# Designing a nanobody against a Pectobacterium GST domain

The target was a glutathione S-transferase N-terminal domain-containing protein from Pectobacterium odoriferum.

Target sequence: MPKILGRTSSFNVQKVLWLCDELAIPFHREDWGEGYKSPQSPEFLALNPNAMIPVIQDEDFVMWESNAIIRYLTNAKDGA

Starting nanobody, numbered sequentially like the target: EVQLVESGGGLVQPGGSLRLSCTASGMLYRIIVMGWYRQAPGNQRELAATISGRGRTLYADSVKGRFTISRDKNTVYLQMNSLKPEDTAVYYCHLFQLDRYRRGEEYWGQGTQVTVSS

Modelled complex:
Amino acid sequence: MPKILGRTSSFNVQKVLWLCDELAIPFHREDWGEGYKSPQSPEFLALNPNAMIPVIQDEDFVMWESNAIIRYLTNAKDGA
Amino acid sequence: EVQLVESGGGLVQPGGSLRLSCTASGMLYRIIVMGWYRQAPGNQRELAATISGRGRTLYADSVKGRFTISRDKNTVYLQMNSLKPEDTAVYYCHLFQLDRYRRGEEYWGQGTQVTVSS
């Protein structure tokens, strides 16, 4: 089950969440960004050195940048 | 080639109501979500409300219980009740869809001004 790092109020996070809803992809989400845990923290930078949300973790796979995540989900999950 | 036409903004007293509408036309494919974002002067654009193709809704905490988003085919509405001065902003219609190659496409309206003044 993929984990999505990013606050719901972020525009780029919202695109990923609504895509998951459309494709019926179950997910967990953690609050990161303004008002929550900082993307500048060492643990987040280990996942995305650009300190930007969203980040997706899918098993051992880590990817960032919302457009890349969208293409990943449409190609890897939509056919399931 | 998708166009978003917004209407319904204006000036209203605190506690008042407004209803925004936005109609999408053009090369529509698989619409994932439509919604409203807002931007006050000097601030970043922020989510107000969204509605998915399946009718699921999401609201910013600041508007929950006061705003209601709804959708009829390619038109999205935002009913704004109990308006406060902090709701003053330009409200932008947003549409996110997948094109025929399953690439994400986004479109924005030109914005409609909502002013809540005492």
């Amino acid at each position: 089950m993929p984990k999505i790092l990013g606050r719901t109020s972020s525009f780029n996070v919202q695109k990923v969440l609504w895509l998951c809803d459309e494709l019926a992809i179950p997910f967990h989400r953690e609050d990161w960004g303004e008002g929550y845990k900082s993307p500048q923290s060492p643990e987040f930078l280990a996942l995305n050195p650009n300190a930007m949300i969203p980040v997706i973790q899918d098993e051992d796979f880590v990817m960032w940048e919302s457009n890349a995540i969208i293409r990943y989900l449409t190609n890897a999950k939509d056919g399931a | 080639e998708v166009q978003l036409v917004e209407s319904g903004g204006g000036l209203v007293q605190p506690g008042g109501s407004l209803r925004l509408s936005c109609t999408a036309s053009g090369m529509l494919y698989r619409i994932i979500v439509m919604g409203w974002y807002r931007q006050a002067p000097g601030n970043q654009r922020e989510l107000a409300a969204t509605i998915s193709g399946r009718g699921r809704t999401l609201y910013a905490d600041s508007v929950k219980g006061r705003f209601t988003i709804s959708r009829d085919k390619n038109t999205v509405y935002l009913q704004m009740n109990s308006l406060k001065p902090e709701d003053t902003a330009v409200y932008y219609c947003h549409l996110f869809q997948l094109d025929r190659y399953r690439r994400g496409e986004e479109y924005w309206g030109q914005g409609t001004q909502v002013t809540v003044s005492s």

All structures here were computed, and the effect of each change was inferred from those predictions rather than measured.

## CDR2 and the CDR3 loop

Step 1 made the change S52->T in the nanobody's CDR2, with no predicted difference to complex formation. Serine had rested against the target's W18 and hydrogen-bonded to its D21. Threonine, which also carries a hydroxyl, kept the hydrogen bond but lost the W18 contact, while the nanobody's H94 reached that ring. The starting design remained the parent sequence, the best so far and the basis for the next change.

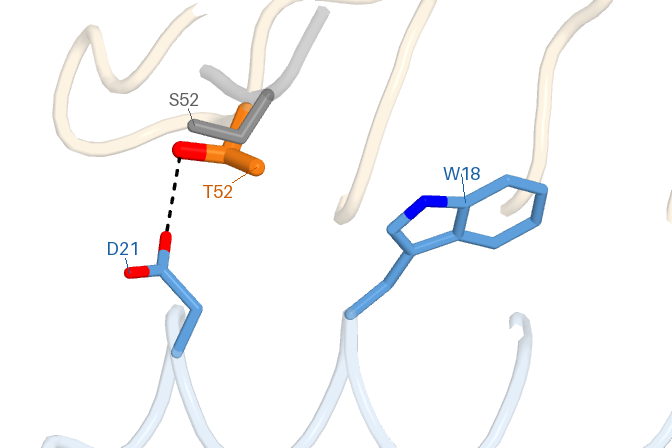
S52->T beside W18 and D21, with the old side chain in gray, the new one in orange and target residues in blue. In every panel, a dashed line is a polar contact in that particular model; only those that persist from model to model count as bonds in the text.

In step 2, the model suggested that R102->N in CDR3 left binding about the same. Arginine had formed a salt bridge with the target's D78 and a hydrogen bond to the backbone of T74. The shorter, neutral asparagine simply leaned on T74, so those polar links seemed dispensable. The nanobody's R103 also came up against the target's R71, a meeting of like charges. R102 stayed.

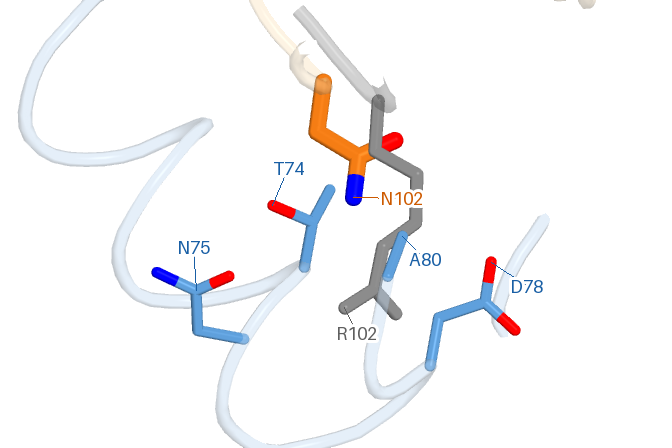
R102->N with the target's T74, N75, D78 and A80.

## Around the target's K15

Step 3 examined V33->M in CDR1, and predicted binding was enhanced. Valine had reached only the target's W18, whereas methionine extended to F11, Q14 and K15 as well. The nanobody's T50 also gained a hydrogen bond to Q14. A long, flexible, nonpolar side chain probably filled space that valine left empty, and M33 joined the parent sequence.

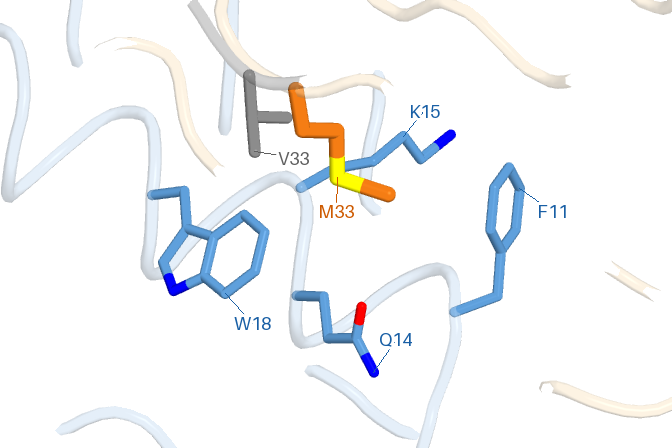
V33->M among the target's F11, Q14, K15 and W18.

Step 4 brought E106->D in CDR3, and with it a large predicted gain. Both acids touched the target's F11 and formed a salt bridge with K15, but aspartate, one carbon shorter, also nestled against that lysine.

Nearby, the nanobody's T50 switched its hydrogen bond from the target's Q14 to W18, Y37 met Q14, and M33 let go of F11. The shorter acid may have let the surfaces settle together more comfortably. D106 was carried forward.

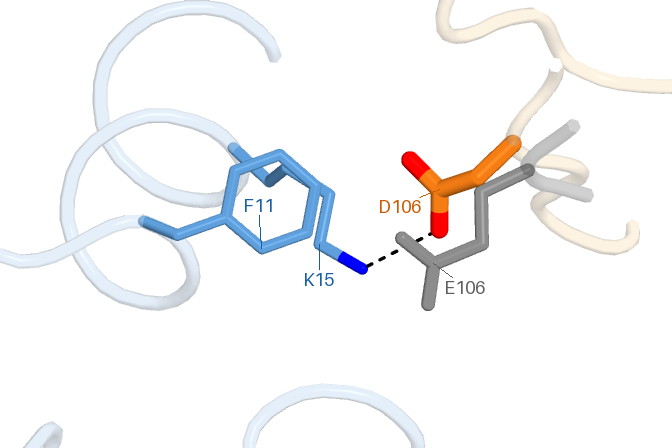
E106->D next to the target's F11 and K15.

For step 5, the modeled complex indicated that M33->V, restoring the original residue, loosened binding greatly. Valine held on to the target's W18 but could not reach Q14 or K15. The nanobody's Y37 and L47 lost Q14 too, and T50 lost its hydrogen bond to W18. Methionine's reach appeared to support a whole patch of the interface, and it was retained.

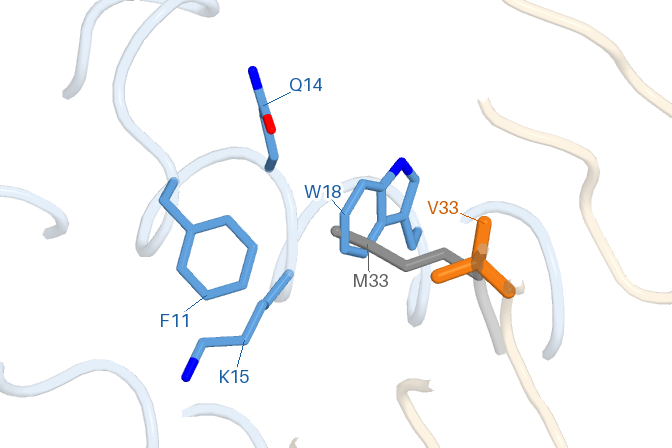
M33->V with the target's F11, Q14, K15 and W18.

Step 6 tested F96->L in CDR3, which sharply diminished predicted binding. Phenylalanine had spanned the target's K15 and I70, and leucine touched only K15. A broad, flat ring can cover both a lysine's hydrocarbon stem and a neighboring nonpolar residue, which the smaller, branched leucine apparently could not. The parent sequence kept F96.

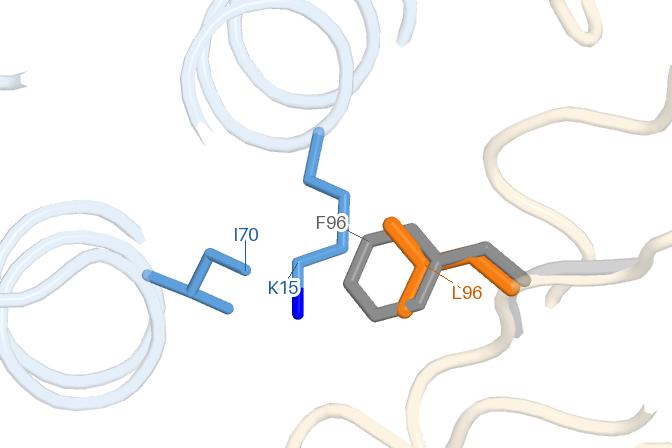
F96->L beside the target's K15 and I70.

## CDR3 near the target's T74 and D78

The change in step 7 was R102->G, and the predicted consequence was a loss. In this parent sequence, arginine only grazed the target's T74, N75 and D78, and glycine just brushed T74. Such faint contacts explain little. Glycine may have made the loop too flexible, or the position may benefit from having some side chain. The change was dropped.

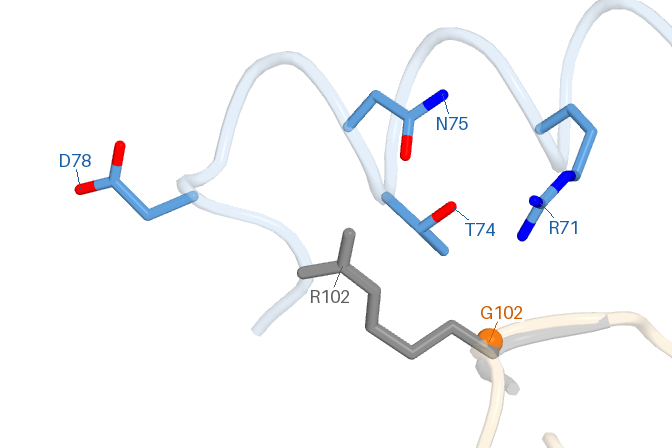
R102->G near the target's R71, T74, N75 and D78.

In step 8, the model showed R102->K leaving binding essentially unchanged. Lysine preserved the positive charge and replaced arginine's glancing contacts with a salt bridge to the target's D78 and a backbone hydrogen bond to R71. Links at an exposed edge compete with water, which may be why they brought no benefit. Arginine remained.

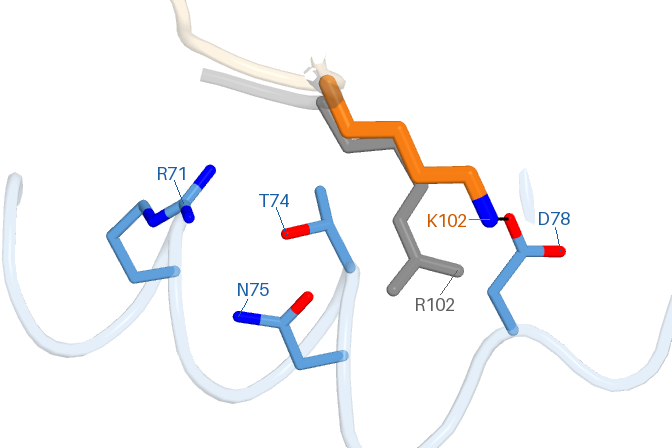
R102->K near the target's R71, T74, N75 and D78.

## The face around the target's W18

Step 9 combined S52->D in CDR2 with H94->W in CDR3, and predicted binding fell steeply. Aspartate stayed against the target's W18 but lost serine's hydrogen bond to D21, itself an acid. The bulky tryptophan contacted the target's K15, where histidine had contacted F11.

The whole nanobody shifted, and its I32 came away from the target's L19. Charge repulsion, crowding or both could have been responsible, and neither change was kept.

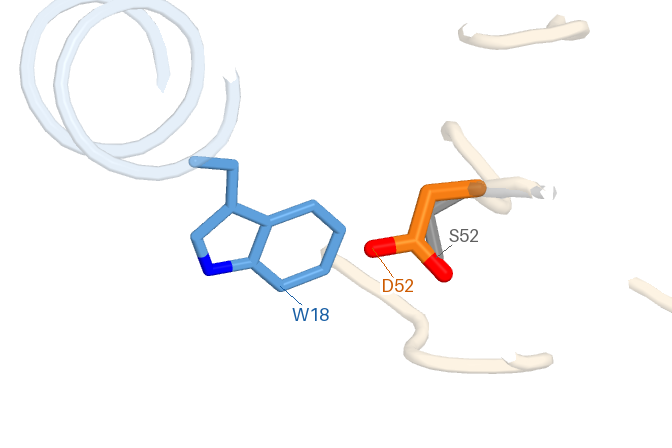
S52->D beside the target's W18, with the old binder laid onto the new pose.

Step 10 introduced I32->F in CDR1, at a large predicted cost. Isoleucine had fitted against the target's W18, L19 and E22, and phenylalanine kept L19 and E22 but lost W18. The nanobody's R30 also stopped leaning on E22, and M33 left K15. The rigid ring was probably too large for the site and disturbed its neighbors, so I32 stayed.

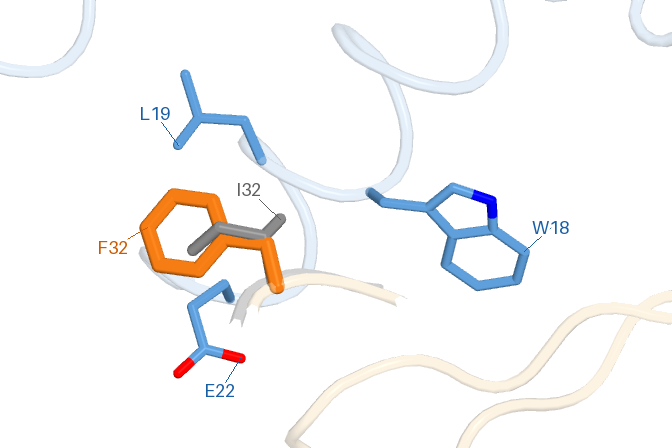
I32->F among the target's W18, L19 and E22.

In step 11, the model suggested that S52->E weakened binding severely. Glutamate still touched the target's W18 but gave up the hydrogen bond to D21. The nanobody's Y37 and L47 lost Q14, and T50 lost its bond to W18. This time the acid came alone, supporting the idea that a negative charge sits badly beside the target's D21. Serine was retained.

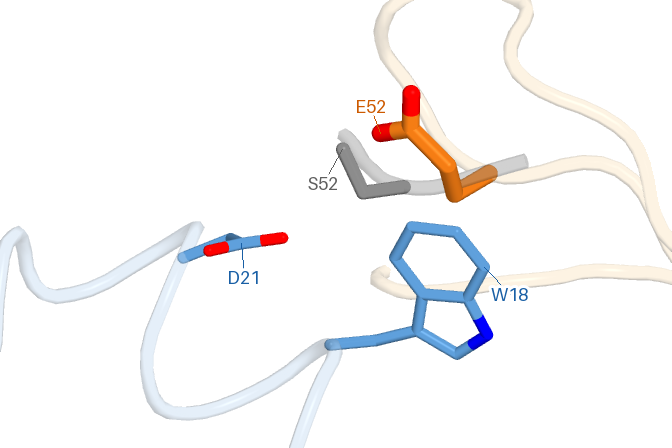
S52->E beside the target's W18 and D21.

## The flanks of the interface

Step 12 paired L58->N in CDR2 with R103->E in CDR3, and predicted binding improved. Leucine had lain against the target's T8 and W18, while asparagine hydrogen-bonded to the T8 backbone and touched Q14. R103 had had no steady partner, but glutamate formed a salt bridge with the target's R71, turning a possible repulsion into an attraction.

Elsewhere, the nanobody's T50 bonded to the target's Q14 as Y37 left it, and L98 lost L19. Both changes made chemical sense, though their contributions could not be separated. Both entered the parent sequence.

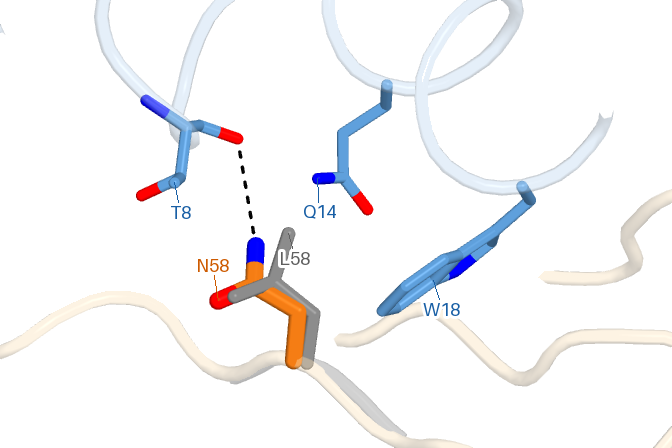
L58->N with the target's T8, Q14 and W18.

Step 13 tried L98->F in CDR3, and the prediction was a heavy loss. Leucine had rested on the target's T74, and phenylalanine added a contact with L19, while the nanobody's R102 lost its hydrogen bond to the T74 backbone. That bond had seemed dispensable earlier, so the contacts do not readily explain the drop. The larger ring may have strained the loop. L98 was kept.

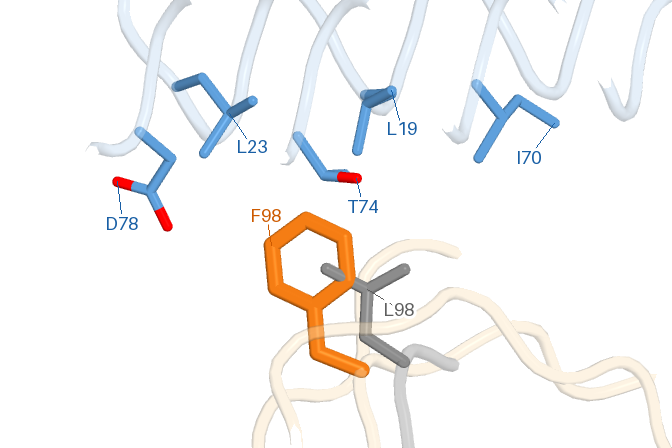
L98->F among the target's L19, L23, I70, T74 and D78.

For step 14, the modeled complex indicated that S52->A together with R102->D made little difference to binding. Alanine kept contact with the target's W18 but could not hydrogen-bond to D21. Aspartate only skimmed the target's T74, giving up arginine's hydrogen bond there and its salt bridge with D78.

Unless the changes offset each other, neither set of polar links was essential. That suggests glutamate's trouble at position 52 lay in its charge or size more than in the missing bond. The parent sequence was unchanged.

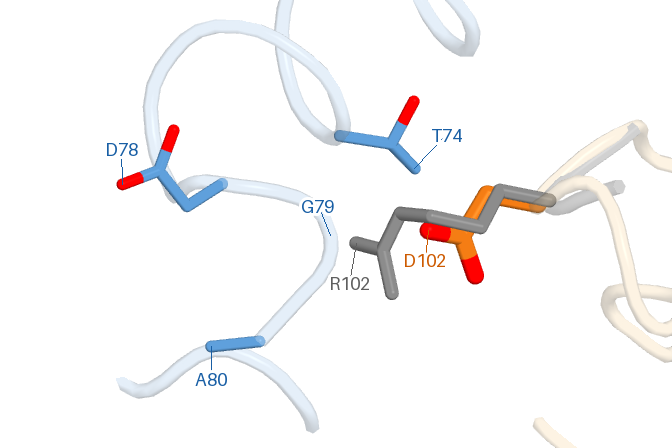
R102->D near the target's T74, D78, G79 and A80.

## The center and its rim

Step 15 examined M33->A, and predicted binding was greatly reduced. Like valine, alanine touched the target's W18 but fell short of Q14 and K15. The nanobody's L47 and T50 lost their hold on Q14, and fresh contacts from T50 and H94 to W18 evidently did not compensate. Again a short side chain seemed to leave the center underfilled, and M33 stayed.

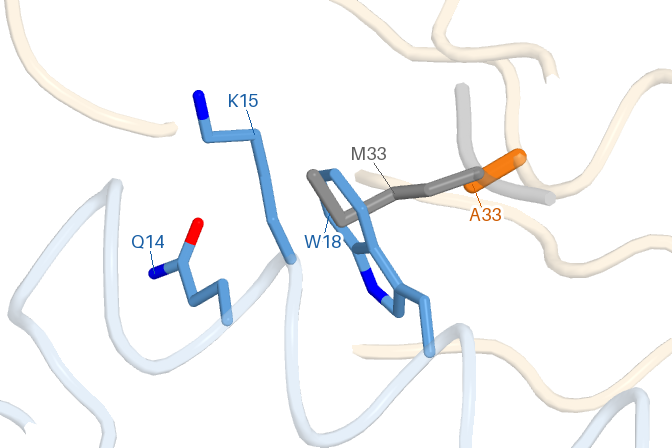
M33->A beside the target's Q14, K15 and W18.

Step 16 joined N58->E with F96->Y, for a large predicted loss. Glutamate gave up asparagine's hydrogen bond to the target's T8 backbone and made only fleeting contact with T8, Q14 and W18. Tyrosine kept the target's K15 but lost I70, perhaps because its hydroxyl suited that nonpolar spot poorly. The nanobody's D106 also sat less snugly against K15. Either change could have done the damage, and both were discarded.

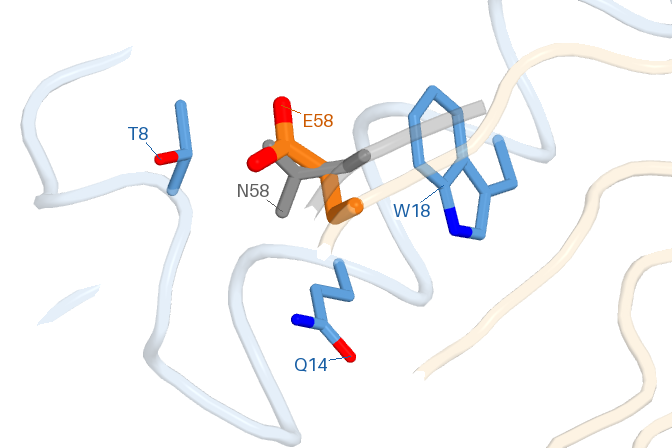
N58->E with the target's T8, Q14 and W18.

In step 17, the model suggested that I32->Y with R102->E loosened binding markedly. Tyrosine lost isoleucine's close fit against the target's W18, L19 and E22, only grazing W18 and E22, and the nanobody's R30 lost its salt bridge to E22. Glutamate at 102 hydrogen-bonded to the target's T74 but could not pair with D78.

Earlier steps made the aromatic ring at 32 the likelier cause, although this pair could not establish that. Neither change was adopted.

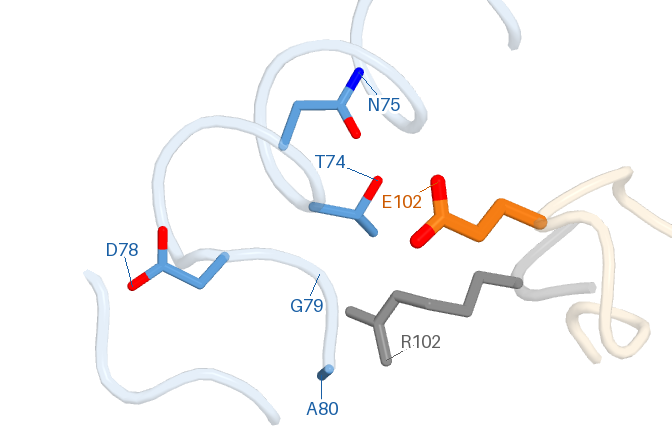
R102->E near the target's T74, N75, D78, G79 and A80.

## CDR1 and CDR3 against the target's helices

Step 18 tested I31->L in CDR1, and predicted binding was diminished. Isoleucine had scarcely met the target's E22, whereas leucine pressed against both W18 and E22. New backbone hydrogen bonds appeared too, but the nanobody's R30 lost its salt bridge with E22 and I32 lost its side-chain fit against W18. The loop seemed to have traded useful contacts for poorer ones, so I31 remained.

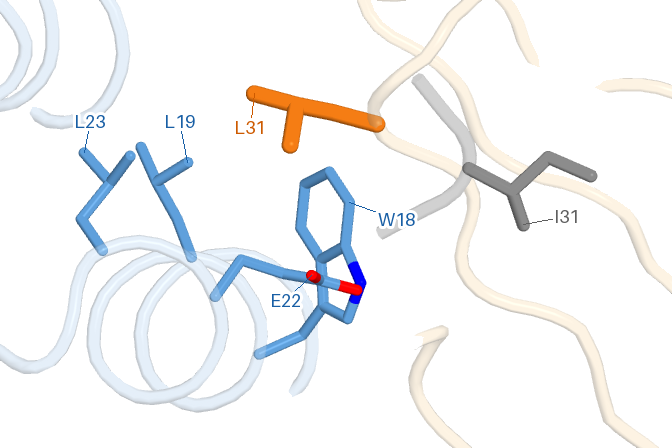
I31->L among the target's W18, L19, E22 and L23.

Step 19 made the change F96->M, and the predicted result was a large loss. Methionine reached the target's K15 and I70, just as phenylalanine had, so the contact partners do not account for the result. Taken with leucine's showing, it hinted that the ring's flat, rigid shape mattered beyond simply touching those residues. F96 was retained.

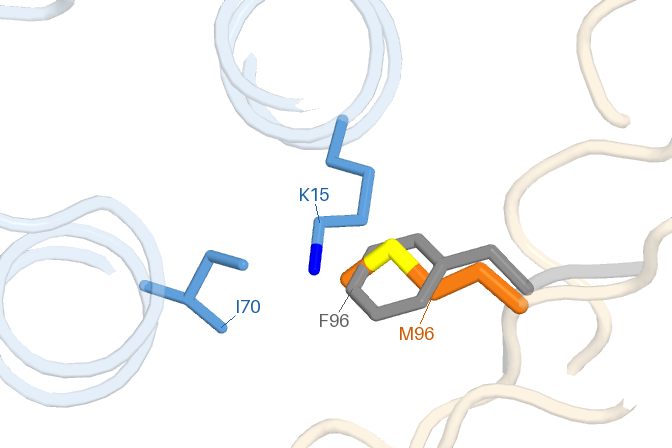
F96->M beside the target's K15 and I70.

## What this target wants from a binder

The best design was the one from step 12, carrying V33->M, E106->D, L58->N and R103->E. It was predicted to bind far better than the starting nanobody, with a confidently modeled interface.

Final sequence: EVQLVESGGGLVQPGGSLRLSCTASGMLYRIIMMGWYRQAPGNQRELAATISGRGRTNYADSVKGRFTISRDKNTVYLQMNSLKPEDTAVYYCHLFQLDRYREGEDYWGQGTQVTVSS

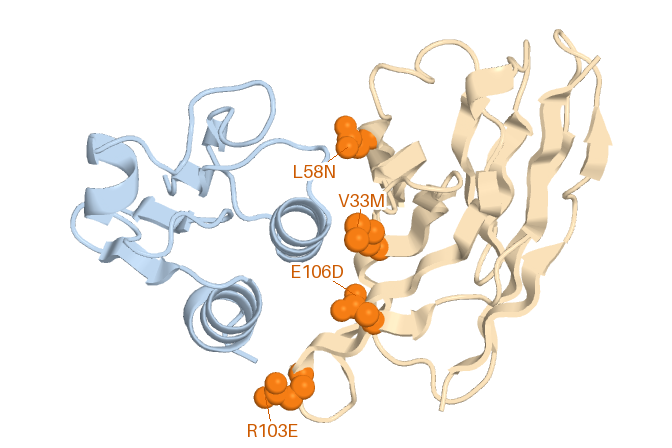
The whole final complex, with the target in pale blue, the binder in pale orange and the side chains that differ from the start as orange spheres.

The predictions favor a closely fitted center on the target helix bearing F11, Q14, K15, W18, L19 and E22. On the nanobody, that means a long, flexible methionine at 33 reaching Q14, K15 and W18, a compact isoleucine at 32 against W18, L19 and E22, and phenylalanine at 96 across K15 and I70. At 106 they prefer the short acid, aspartate, paired with the target's K15. Throughout the retained designs, the nanobody's Y37, H94 and W108 lay around the target's F11 at the start and finish, though none was changed alone.

Around that center, the predictions favor asparagine at 58 by the target's T8 backbone together with glutamate at 103 opposite its R71, a benefit shown only for the pair. Position 52 suits a small, uncharged residue beside the target's W18 and D21. Position 102 is fairly tolerant, and its salt bridge to the target's D78 appears optional.

The predictions argue against short side chains at 33, aromatic rings at 32 or 98, leucine or methionine at 96, acids at 52, glycine at 102 and leucine at 31. Added contacts at 31 and 98 came with weaker predicted binding, so a new side chain is best judged by how it fits and by what it does to its neighbors.